Client: The target is the FlgN protein from an unclassified Treponema.

Target sequence: MNEEFKIILEDENNLLDHITEEQSALRLAVEKKNWNDLMTSISEINLMSDAFKTLDTRREKLQKSINRDELASYSETLLNLRSKLLKCKAENKAFASYVSISRSFIQQVVEKALPQSRNKNYSRTGHIVQPQPQSVVVNQLF

Starting minibinder: SEEEIKEKFEEFKKEADEFFNNKDLSPDEQIAKALMIISMALDIINMILEEPEISEELIEIAKQISKIVDKAVEIYEKAVNQ

Structure prediction before any mutation:
């Protein structure tokens, strides 16, 4: 039981490191518009995420049976795993945000920025507020 | 330039049509294609916004891009939730 718990923690750590690497590759593939790299990175992330979920279910069950003193010896390892998991989840959320923010940005350009740009005469008022589309999208992705 | 924007838009439409008409894509493939379409759309939108004067033709292109992106996002969201 203790040996299985230690092995699971090592396997989870390795999976999270590999997921992080593929999340970085996915960002690059989006920028390059590379279909094969996009497909590879998405497939690998999904496969490794499923493997992690299976291991983490088993880890949770085993952890309940470990006495308090022994569990304390894993404290730093567990905190490190939690930190890596939160980083992977934040990166996944950043990708979900990329899609929704990109749609919203394009809609705002069509509905607000382009009509205002054409309908405003600068000599009339001197002030036309333009969105900053490229900076907003880039900053929110990475 | 407006000419370069029109050329990229034609390429974008071709890629989008191929994506929407392909019924054999797995959920992961749908996610990948949707992301590629969105990235291409953002490039063209940014090029339009950089033009010193934005013609009615460029506004129409942006409207068509927005509709295509809406459809790509719908496919993306369905694929992610499977």
């Amino acid at each position: 039981m203790n040996e299985e718990f230690k092995i699971i923690l090592e396997d989870e750590n390795n999976l999270l490191d590999h997921i992080t690497e593929e999340q970085s590759a996915l960002r690059l593939a989006v920028e390059k518009k590379n279909w094969n790299d996009l497909m590879t990175s998405i497939s690998e992330i999904n496969l490794m995420s499923d493997a992690f979920k299976t291991l983490d279910t088993r880890r949770e069950k085993l952890q309940k049976s470990i006495n308090r003193d022994e569990l304390a010896s894993y404290s730093e390892t567990l905190l490190n795993l939690r930190s890596k998991l939160l980083k992977c989840k934040a990166e996944n959320k950043a990708f979900a945000s990329y899609v929704s923010i990109s749609r919203s940005f394009i809609q705002q350009v069509v509905e607000k920025a382009l009509p205002q740009s054409r309908n405003k005469n600068y000599s009339r008022t001197g002030h036309i507020v333009q969105p900053q589309p490229q900076s907003v999208v880039v900053n929110q992705l990475f | 330039s407006e000419e370069e924007i029109k050329e990229k838009f034609e390429e974008f439409k071709k890629e989008a049509d191929e994506f929407f008409n392909n019924k054999d894509l797995s959920p992961d493939e749908q996610i990948a294609k949707a992301l590629m379409i969105i990235s291409m759309a953002l490039d063209i939108i940014n090029m339009i916004l950089e033009e010193p004067e934005i013609s009615e033709e460029l506004i129409e292109i942006a409207k068509q891009i927005s509709k295509i992106v809406d459809k790509a996002v719908e496919i993306y969201e369905k694929a992610v939730n499977q």

Consultant: All structures and binding effects here are model predictions, so experiments might show something different.

Client: The first candidate is Glu29→Phe, in the binder's helix 2. The glutamate rests against target Trp35 and Met39. What happens?

Consultant: Predicted binding is essentially unchanged, so the starting design remains the reference. The phenylalanine touches target Met39 but loses Trp35, and binder Ser39 loses its hydrogen bond to the backbone of target Val30. The ring apparently finds little extra surface to cover.

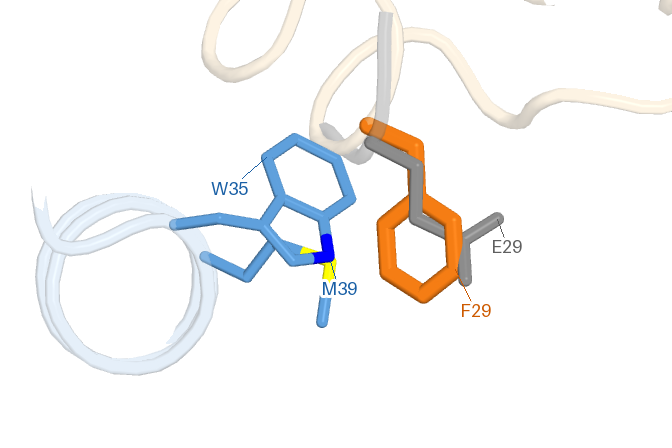
Glu29→Phe beside target Trp35 and Met39, with the old side chain gray, the new one orange and target residues blue. In every panel, a dashed line is a polar contact in that particular model; the discussion ignores those that don't recur across predictions.

Client: And Tyr76→Phe, in helix 3, where the tyrosine contacts target Val99?

Consultant: Predicted affinity increases, and this becomes the reference. Phenylalanine keeps the same contact, so contacts alone don't explain the gain. Removing the hydroxyl may suit the nonpolar surroundings.

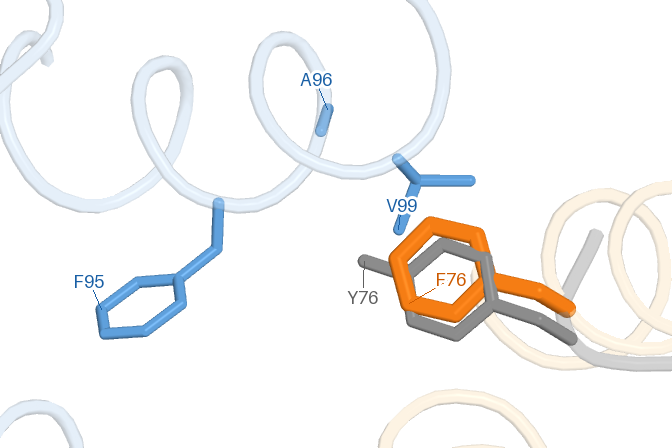
Tyr76→Phe with target Phe95, Ala96 and Val99.

Client: What about Leu35→Phe/Ser39→Asp/Lys71→Arg? In helix 2, Leu35 touches target Leu38 and Tyr98, while Ser39 only grazes target Val30, Lys33, Trp35 and Tyr98. Lys71, in helix 3, has no lasting target contact.

Consultant: Predicted binding is improved, and all three mutations enter the reference. Phe35 keeps the leucine's partners and adds target Val30, Trp35, Phe95, Val99 and Val136. Asp39 forms a salt bridge with target Lys33 and leans on Trp35, while Arg71 stays uninvolved. A better-filled hydrophobic pocket and the charge pair are plausible reasons, though neither is isolated.

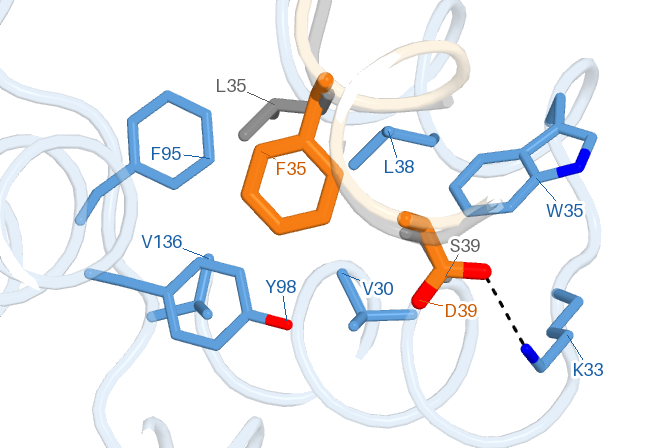
Leu35→Phe/Ser39→Asp among target Val30, Lys33, Trp35, Leu38, Phe95 and Tyr98.

Client: How does Met36→Gln/Ala62→Met fare? Met36, in helix 2, lies against target Trp35, and Ala62, in helix 3, skims target Val110 and Leu114.

Consultant: It ranks about the same, so the reference stays. Gln36 still meets target Trp35, and Met62 only brushes target Val109, Val110 and Ala113, probably too lightly to matter.

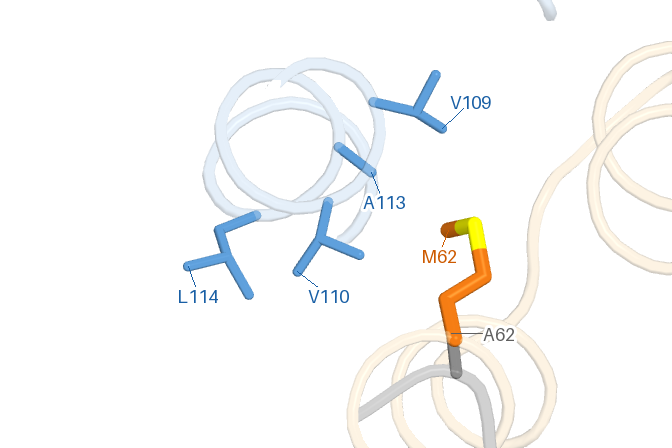
Ala62→Met near target Val109, Val110, Ala113 and Leu114.

Client: Next is Ala32→Val/Ile54→Pro/Asp70→Asn. Ala32, in helix 2, touches target Met39; loop residue Ile54 touches target Leu114 and Arg124; Asp70, in helix 3, hardly reaches target Arg103.

Consultant: Predicted affinity holds level, and none is kept. Val32 adds target Leu38, Pro54 makes only glancing contacts, and Asn70 remains peripheral. Small gains and losses may cancel.

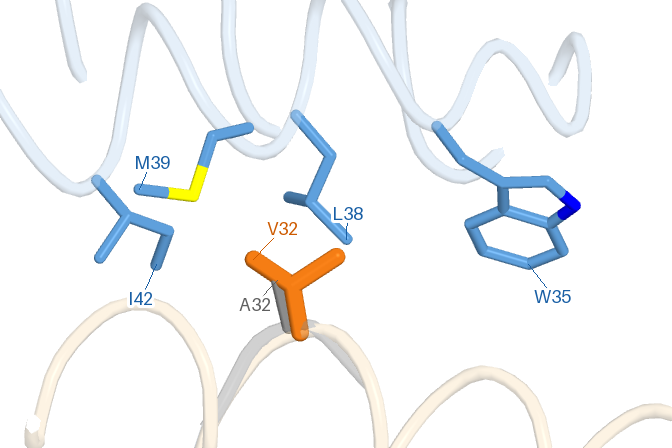
Ala32→Val with target Trp35, Leu38, Met39 and Ile42.

Client: And Ile48→Met/Glu56→Asp? Ile48, in helix 2, contacts target Leu114, and Glu56, in helix 3, forms a salt bridge with target Arg118.

Consultant: There is no clear predicted change, and the reference stands. Both replacements preserve those interactions, likely because their chemistry is similar, although the binder loses backbone hydrogen bonds to target Arg124.

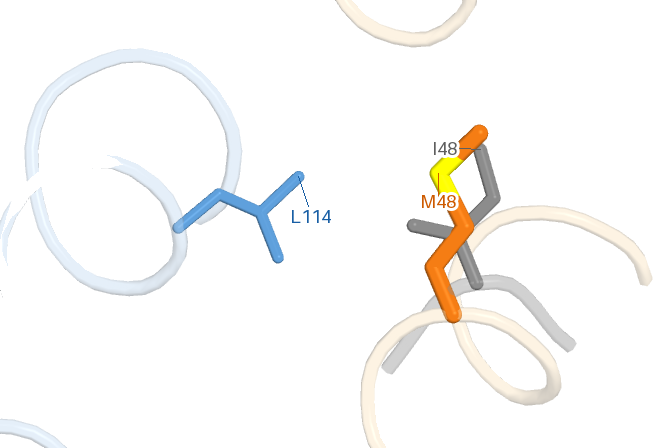
Ile48→Met beside target Leu114.

Client: What does Lys63→Ile do? This helix 3 lysine lies against target Val110.

Consultant: Predicted binding is about the same, so lysine stays. Isoleucine scarcely reaches that valine, and backbone hydrogen bonds to target Arg124 again disappear, suggesting that neither interaction contributes much.

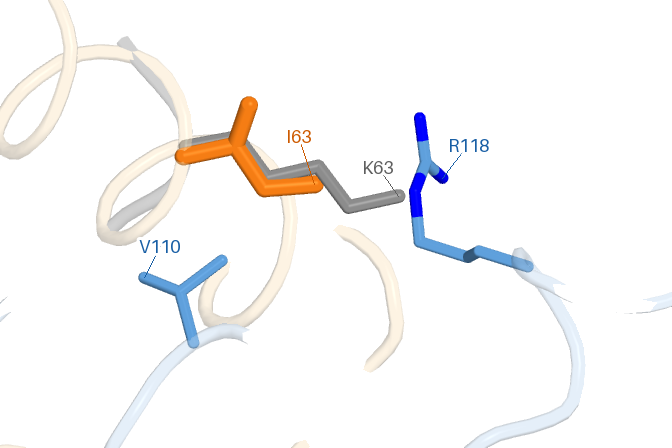
Lys63→Ile with target Val110 and Arg118.

Client: And Ser66→Met, where the helix 3 serine grazes target Ile106, Gln107 and Val110?

Consultant: The candidate ranks level with the reference and is set aside. Methionine settles against target Arg103, Ile106 and Gln107, but binder Lys63 loses target Val110, possibly offsetting the added packing.

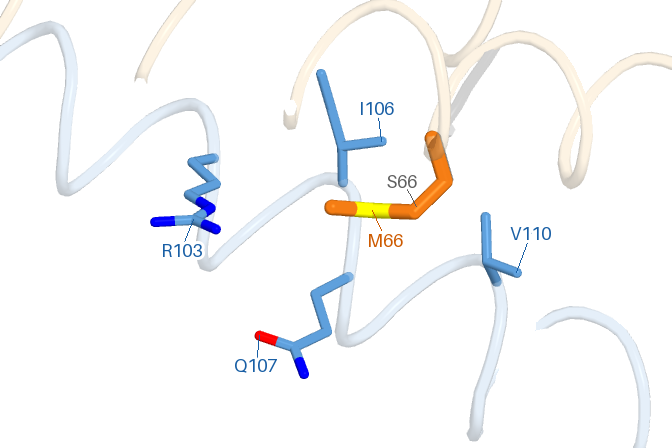
Ser66→Met among target Arg103, Ile106, Gln107 and Val110.

Client: How about Leu42→Phe? The helix 2 leucine contacts target Ser102, Phe105, Ile106 and Pro131.

Consultant: Predicted affinity decreases, so the reference keeps leucine. The ring retains those partners and adds target Ile128 and Gln130, while binder Leu49 and Ile54 lose contacts around target Arg124 and Thr125. Its bulk may rearrange that stretch of the target unfavorably.

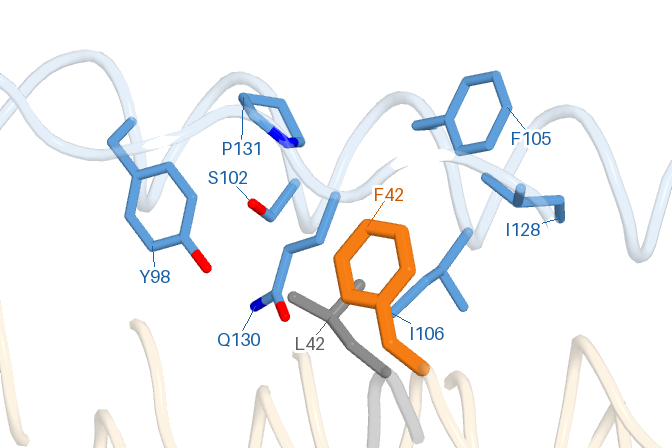
Leu42→Phe with target Ser102, Phe105, Ile106, Ile128, Gln130 and Pro131.

Client: Consider Phe35→Arg/Leu49→Lys/Glu50→Pro, all in helix 2. Phe35 occupies the hydrophobic pocket, Leu49 touches target Val109, Arg124 and Thr125, and Glu50 skims target Arg124.

Consultant: The predicted loss is large, and the candidate is dropped. No reliable bound arrangement emerges, so the new contacts are unknown. Charges at hydrophobic sites and a helix-disrupting proline could each be responsible.

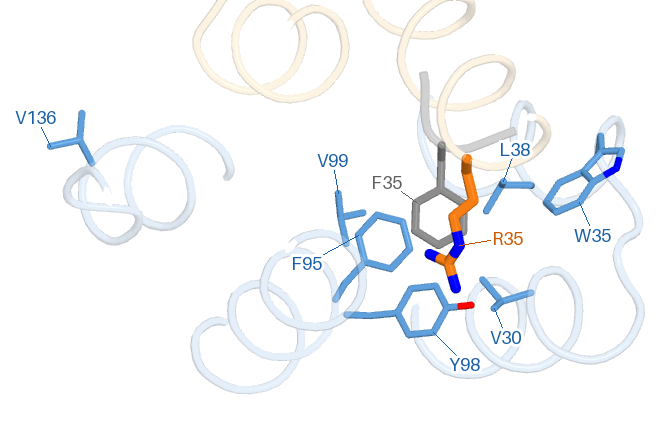
Phe35→Arg with target Val30, Trp35, Leu38, Phe95, Tyr98 and Val99.

Client: What of Met36→Thr/Glu50→Ser/Phe76→His? Met36 touches target Trp35, Glu50 skims target Arg124, and Phe76 now covers target Phe95, Ala96 and Val99.

Consultant: Predicted binding is sharply reduced, leaving the reference in place. Thr36 keeps its contact, Ser50 has no steady partner, and His76 retains only target Val99. A more polar ring on this nonpolar patch is a likely cause, though the other mutations may contribute.

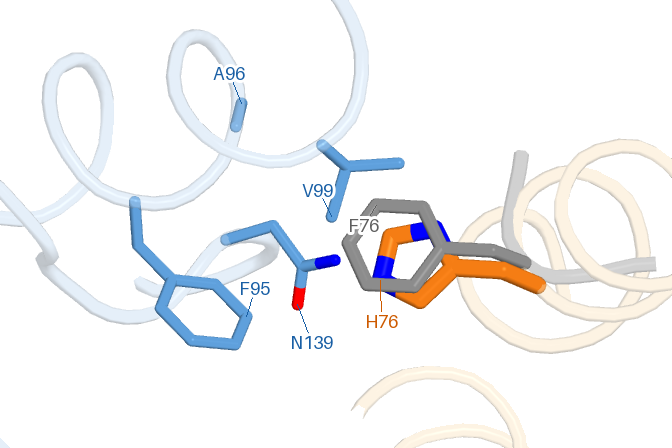
Phe76→His near target Phe95, Ala96 and Val99.

Client: And Glu56→Arg, at the glutamate paired with target Arg118?

Consultant: Predicted affinity hardly moves, and the mutation is not kept. Arg56 has no persistent target contact, so the salt bridge appears dispensable, perhaps because it is exposed to water.

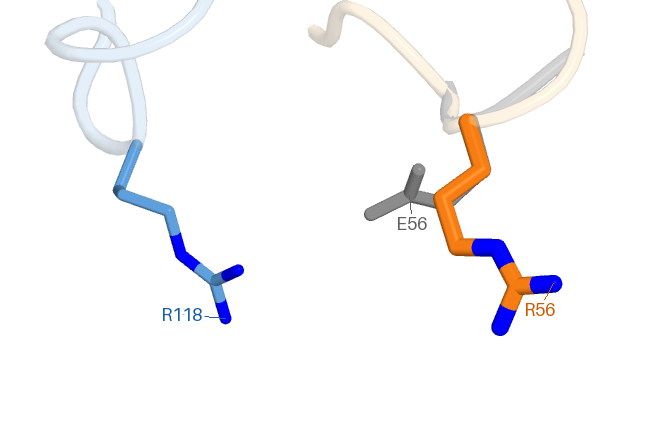
Glu56→Arg beside target Arg118.

Client: How does Leu42→Lys/Ile65→Leu compare? Leu42 touches target Ser102, Phe105, Ile106 and Pro131, while Ile65, in helix 3, brushes target Ile106.

Consultant: It brings a predicted gain and becomes the reference. Lys42 lies along target Tyr98 and Phe105 and hydrogen-bonds to that tyrosine, as binder Asp39 now does too. Leu65 makes no steady target contact. Lysine may fit because its flexible carbon chain covers the rings while its tip finds a polar partner, but the two mutations' effects cannot be separated.

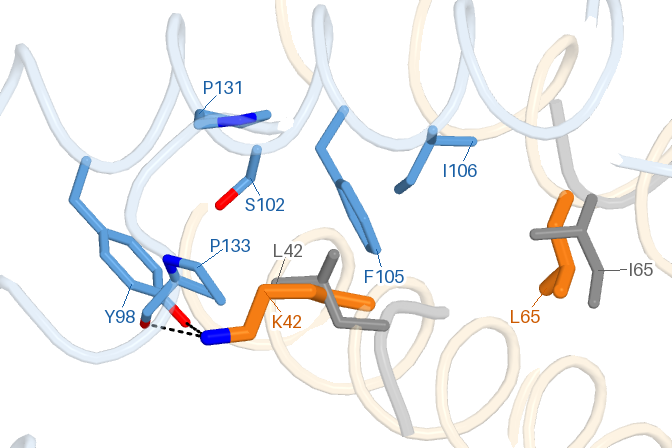
Leu42→Lys/Ile65→Leu with target Tyr98, Ser102, Phe105 and Ile106.

Client: What about Leu49→Ile/Val69→Ile? Leu49 now touches target Phe105 and Val109, and Val69, in helix 3, touches target Arg103 and Ile106.

Consultant: Predicted binding is effectively unchanged, as is the reference. Ile49 keeps only target Val109, and Ile69 keeps both partners. Similar hydrophobic side chains seem tolerated here.

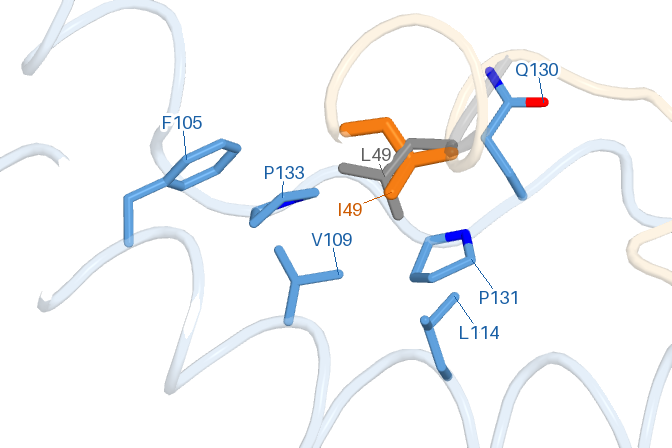
Leu49→Ile near target Phe105, Val109 and Leu114, with the old binder laid onto the new pose.

Client: And Ala32→His/Ile45→Glu/Glu56→Arg? Ala32 contacts target Met39; Ile45, in helix 2, sits against target Phe105, Ile106 and Val109; Glu56 now hydrogen-bonds to target Gln116.

Consultant: This ranks far worse and is discarded. The binder cannot be placed with confidence. Since Glu56→Arg alone is neutral in an earlier reference, suspicion falls on burying a charge at position 45 or crowding position 32.

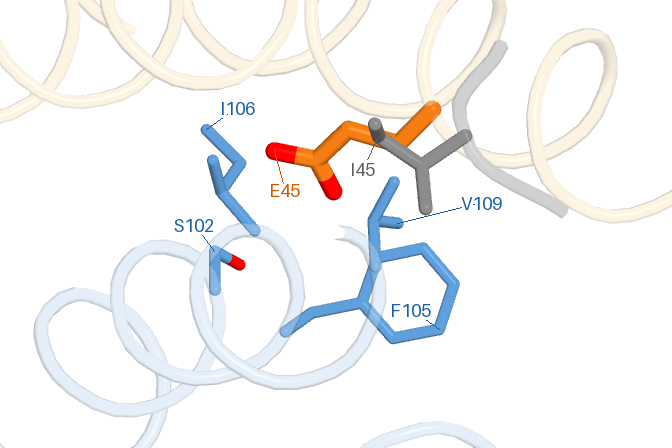
Ile45→Glu with target Ser102, Phe105, Ile106 and Val109.

Client: What happens with Glu29→Asp/Asp70→Glu/Phe76→Val? Glu29 touches target Met39, Asp70 now forms a salt bridge with target Arg103, and Phe76 covers target Phe95, Ala96 and Val99.

Consultant: Predicted affinity decreases steeply, so none is adopted. Asp29 and Glu70 keep those interactions, and Glu70 adds a hydrogen bond to target Gln107, but Val76 loses the patch and the binder shifts. Valine is probably too short, although its effect is not isolated.

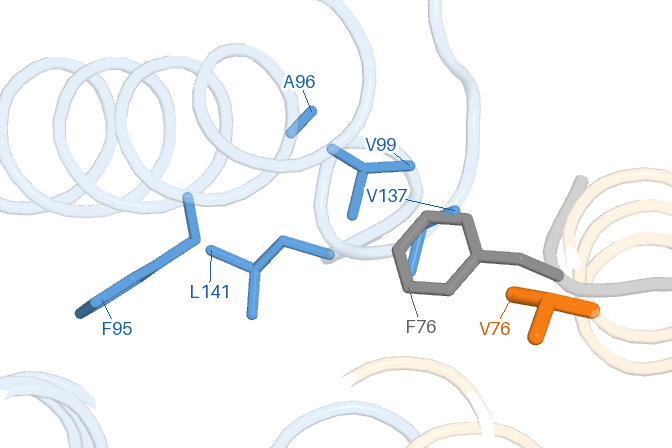
Phe76→Val with target Phe95, Ala96, Val99, Val137 and Leu141.

Client: And Asp28→Leu? This helix 2 aspartate touches target Ile42 and hydrogen-bonds to target Ser43 and Asn46.

Consultant: A large predicted loss follows, and aspartate stays. Leucine touches target Ile42 and Ser43 but cannot make those hydrogen bonds, and binder Ile31 loses target Ile42. The polar bonds likely anchor this end of the helix.

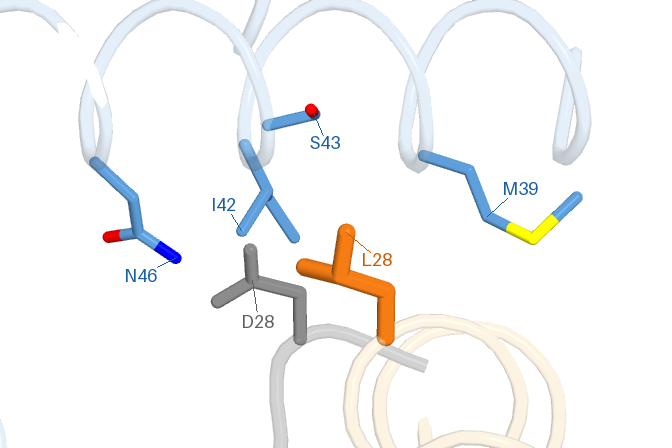
Asp28→Leu among target Met39, Ile42, Ser43 and Asn46.

Client: Which design is best overall?

Consultant: The one carrying Leu35→Phe/Ser39→Asp/Leu42→Lys/Ile65→Leu/Lys71→Arg/Tyr76→Phe. It ranks far better than the start, with a confidently predicted interface.

Final sequence: SEEEIKEKFEEFKKEADEFFNNKDLSPDEQIAKAFMIIDMAKDIINMILEEPEISEELIEIAKQLSKIVDRAVEIFEKAVNQ

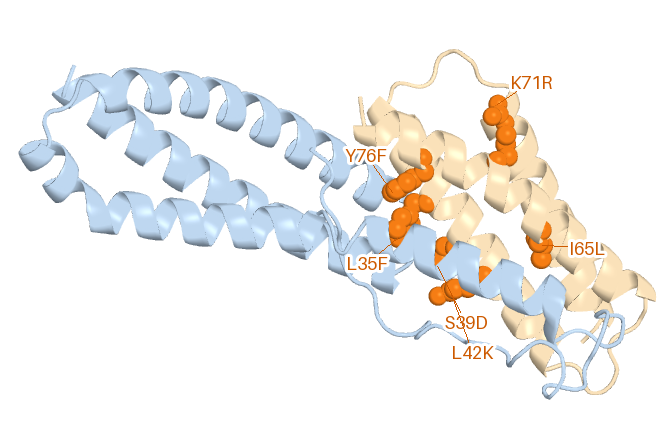
The final complex, with the target pale blue, the binder pale orange and side chains that differ from the start as orange spheres.

Client: So what does this target want from a binder?

Consultant: The predictions favor a hydrophobic face on helices 2 and 3, supported by well-placed polar groups. Binder Phe35 fills the pocket around target Trp35, Leu38, Phe95 and Tyr98. Position 76 favors a nonpolar ring over target Phe95, Ala96 and Val99. Aliphatic side chains at 45, 49 and 69 cover the target helix around Phe105, Ile106 and Val109.

Among polar residues, they favor Asp28 bonding to target Ser43 and Asn46, Asp39 pairing with target Lys33, and Lys42 reaching target Tyr98. Single mutations directly support Asp28 and Phe76, whereas Phe35, Asp39 and Lys42 arrive in combinations.

They disfavor leucine at 28 and phenylalanine at 42. Combined mutations also caution against charge at 35 or 45, proline within helix 2, and histidine or valine at 76. Extra hydrophobic bulk at 29, 62 or 66 offers no predicted advantage.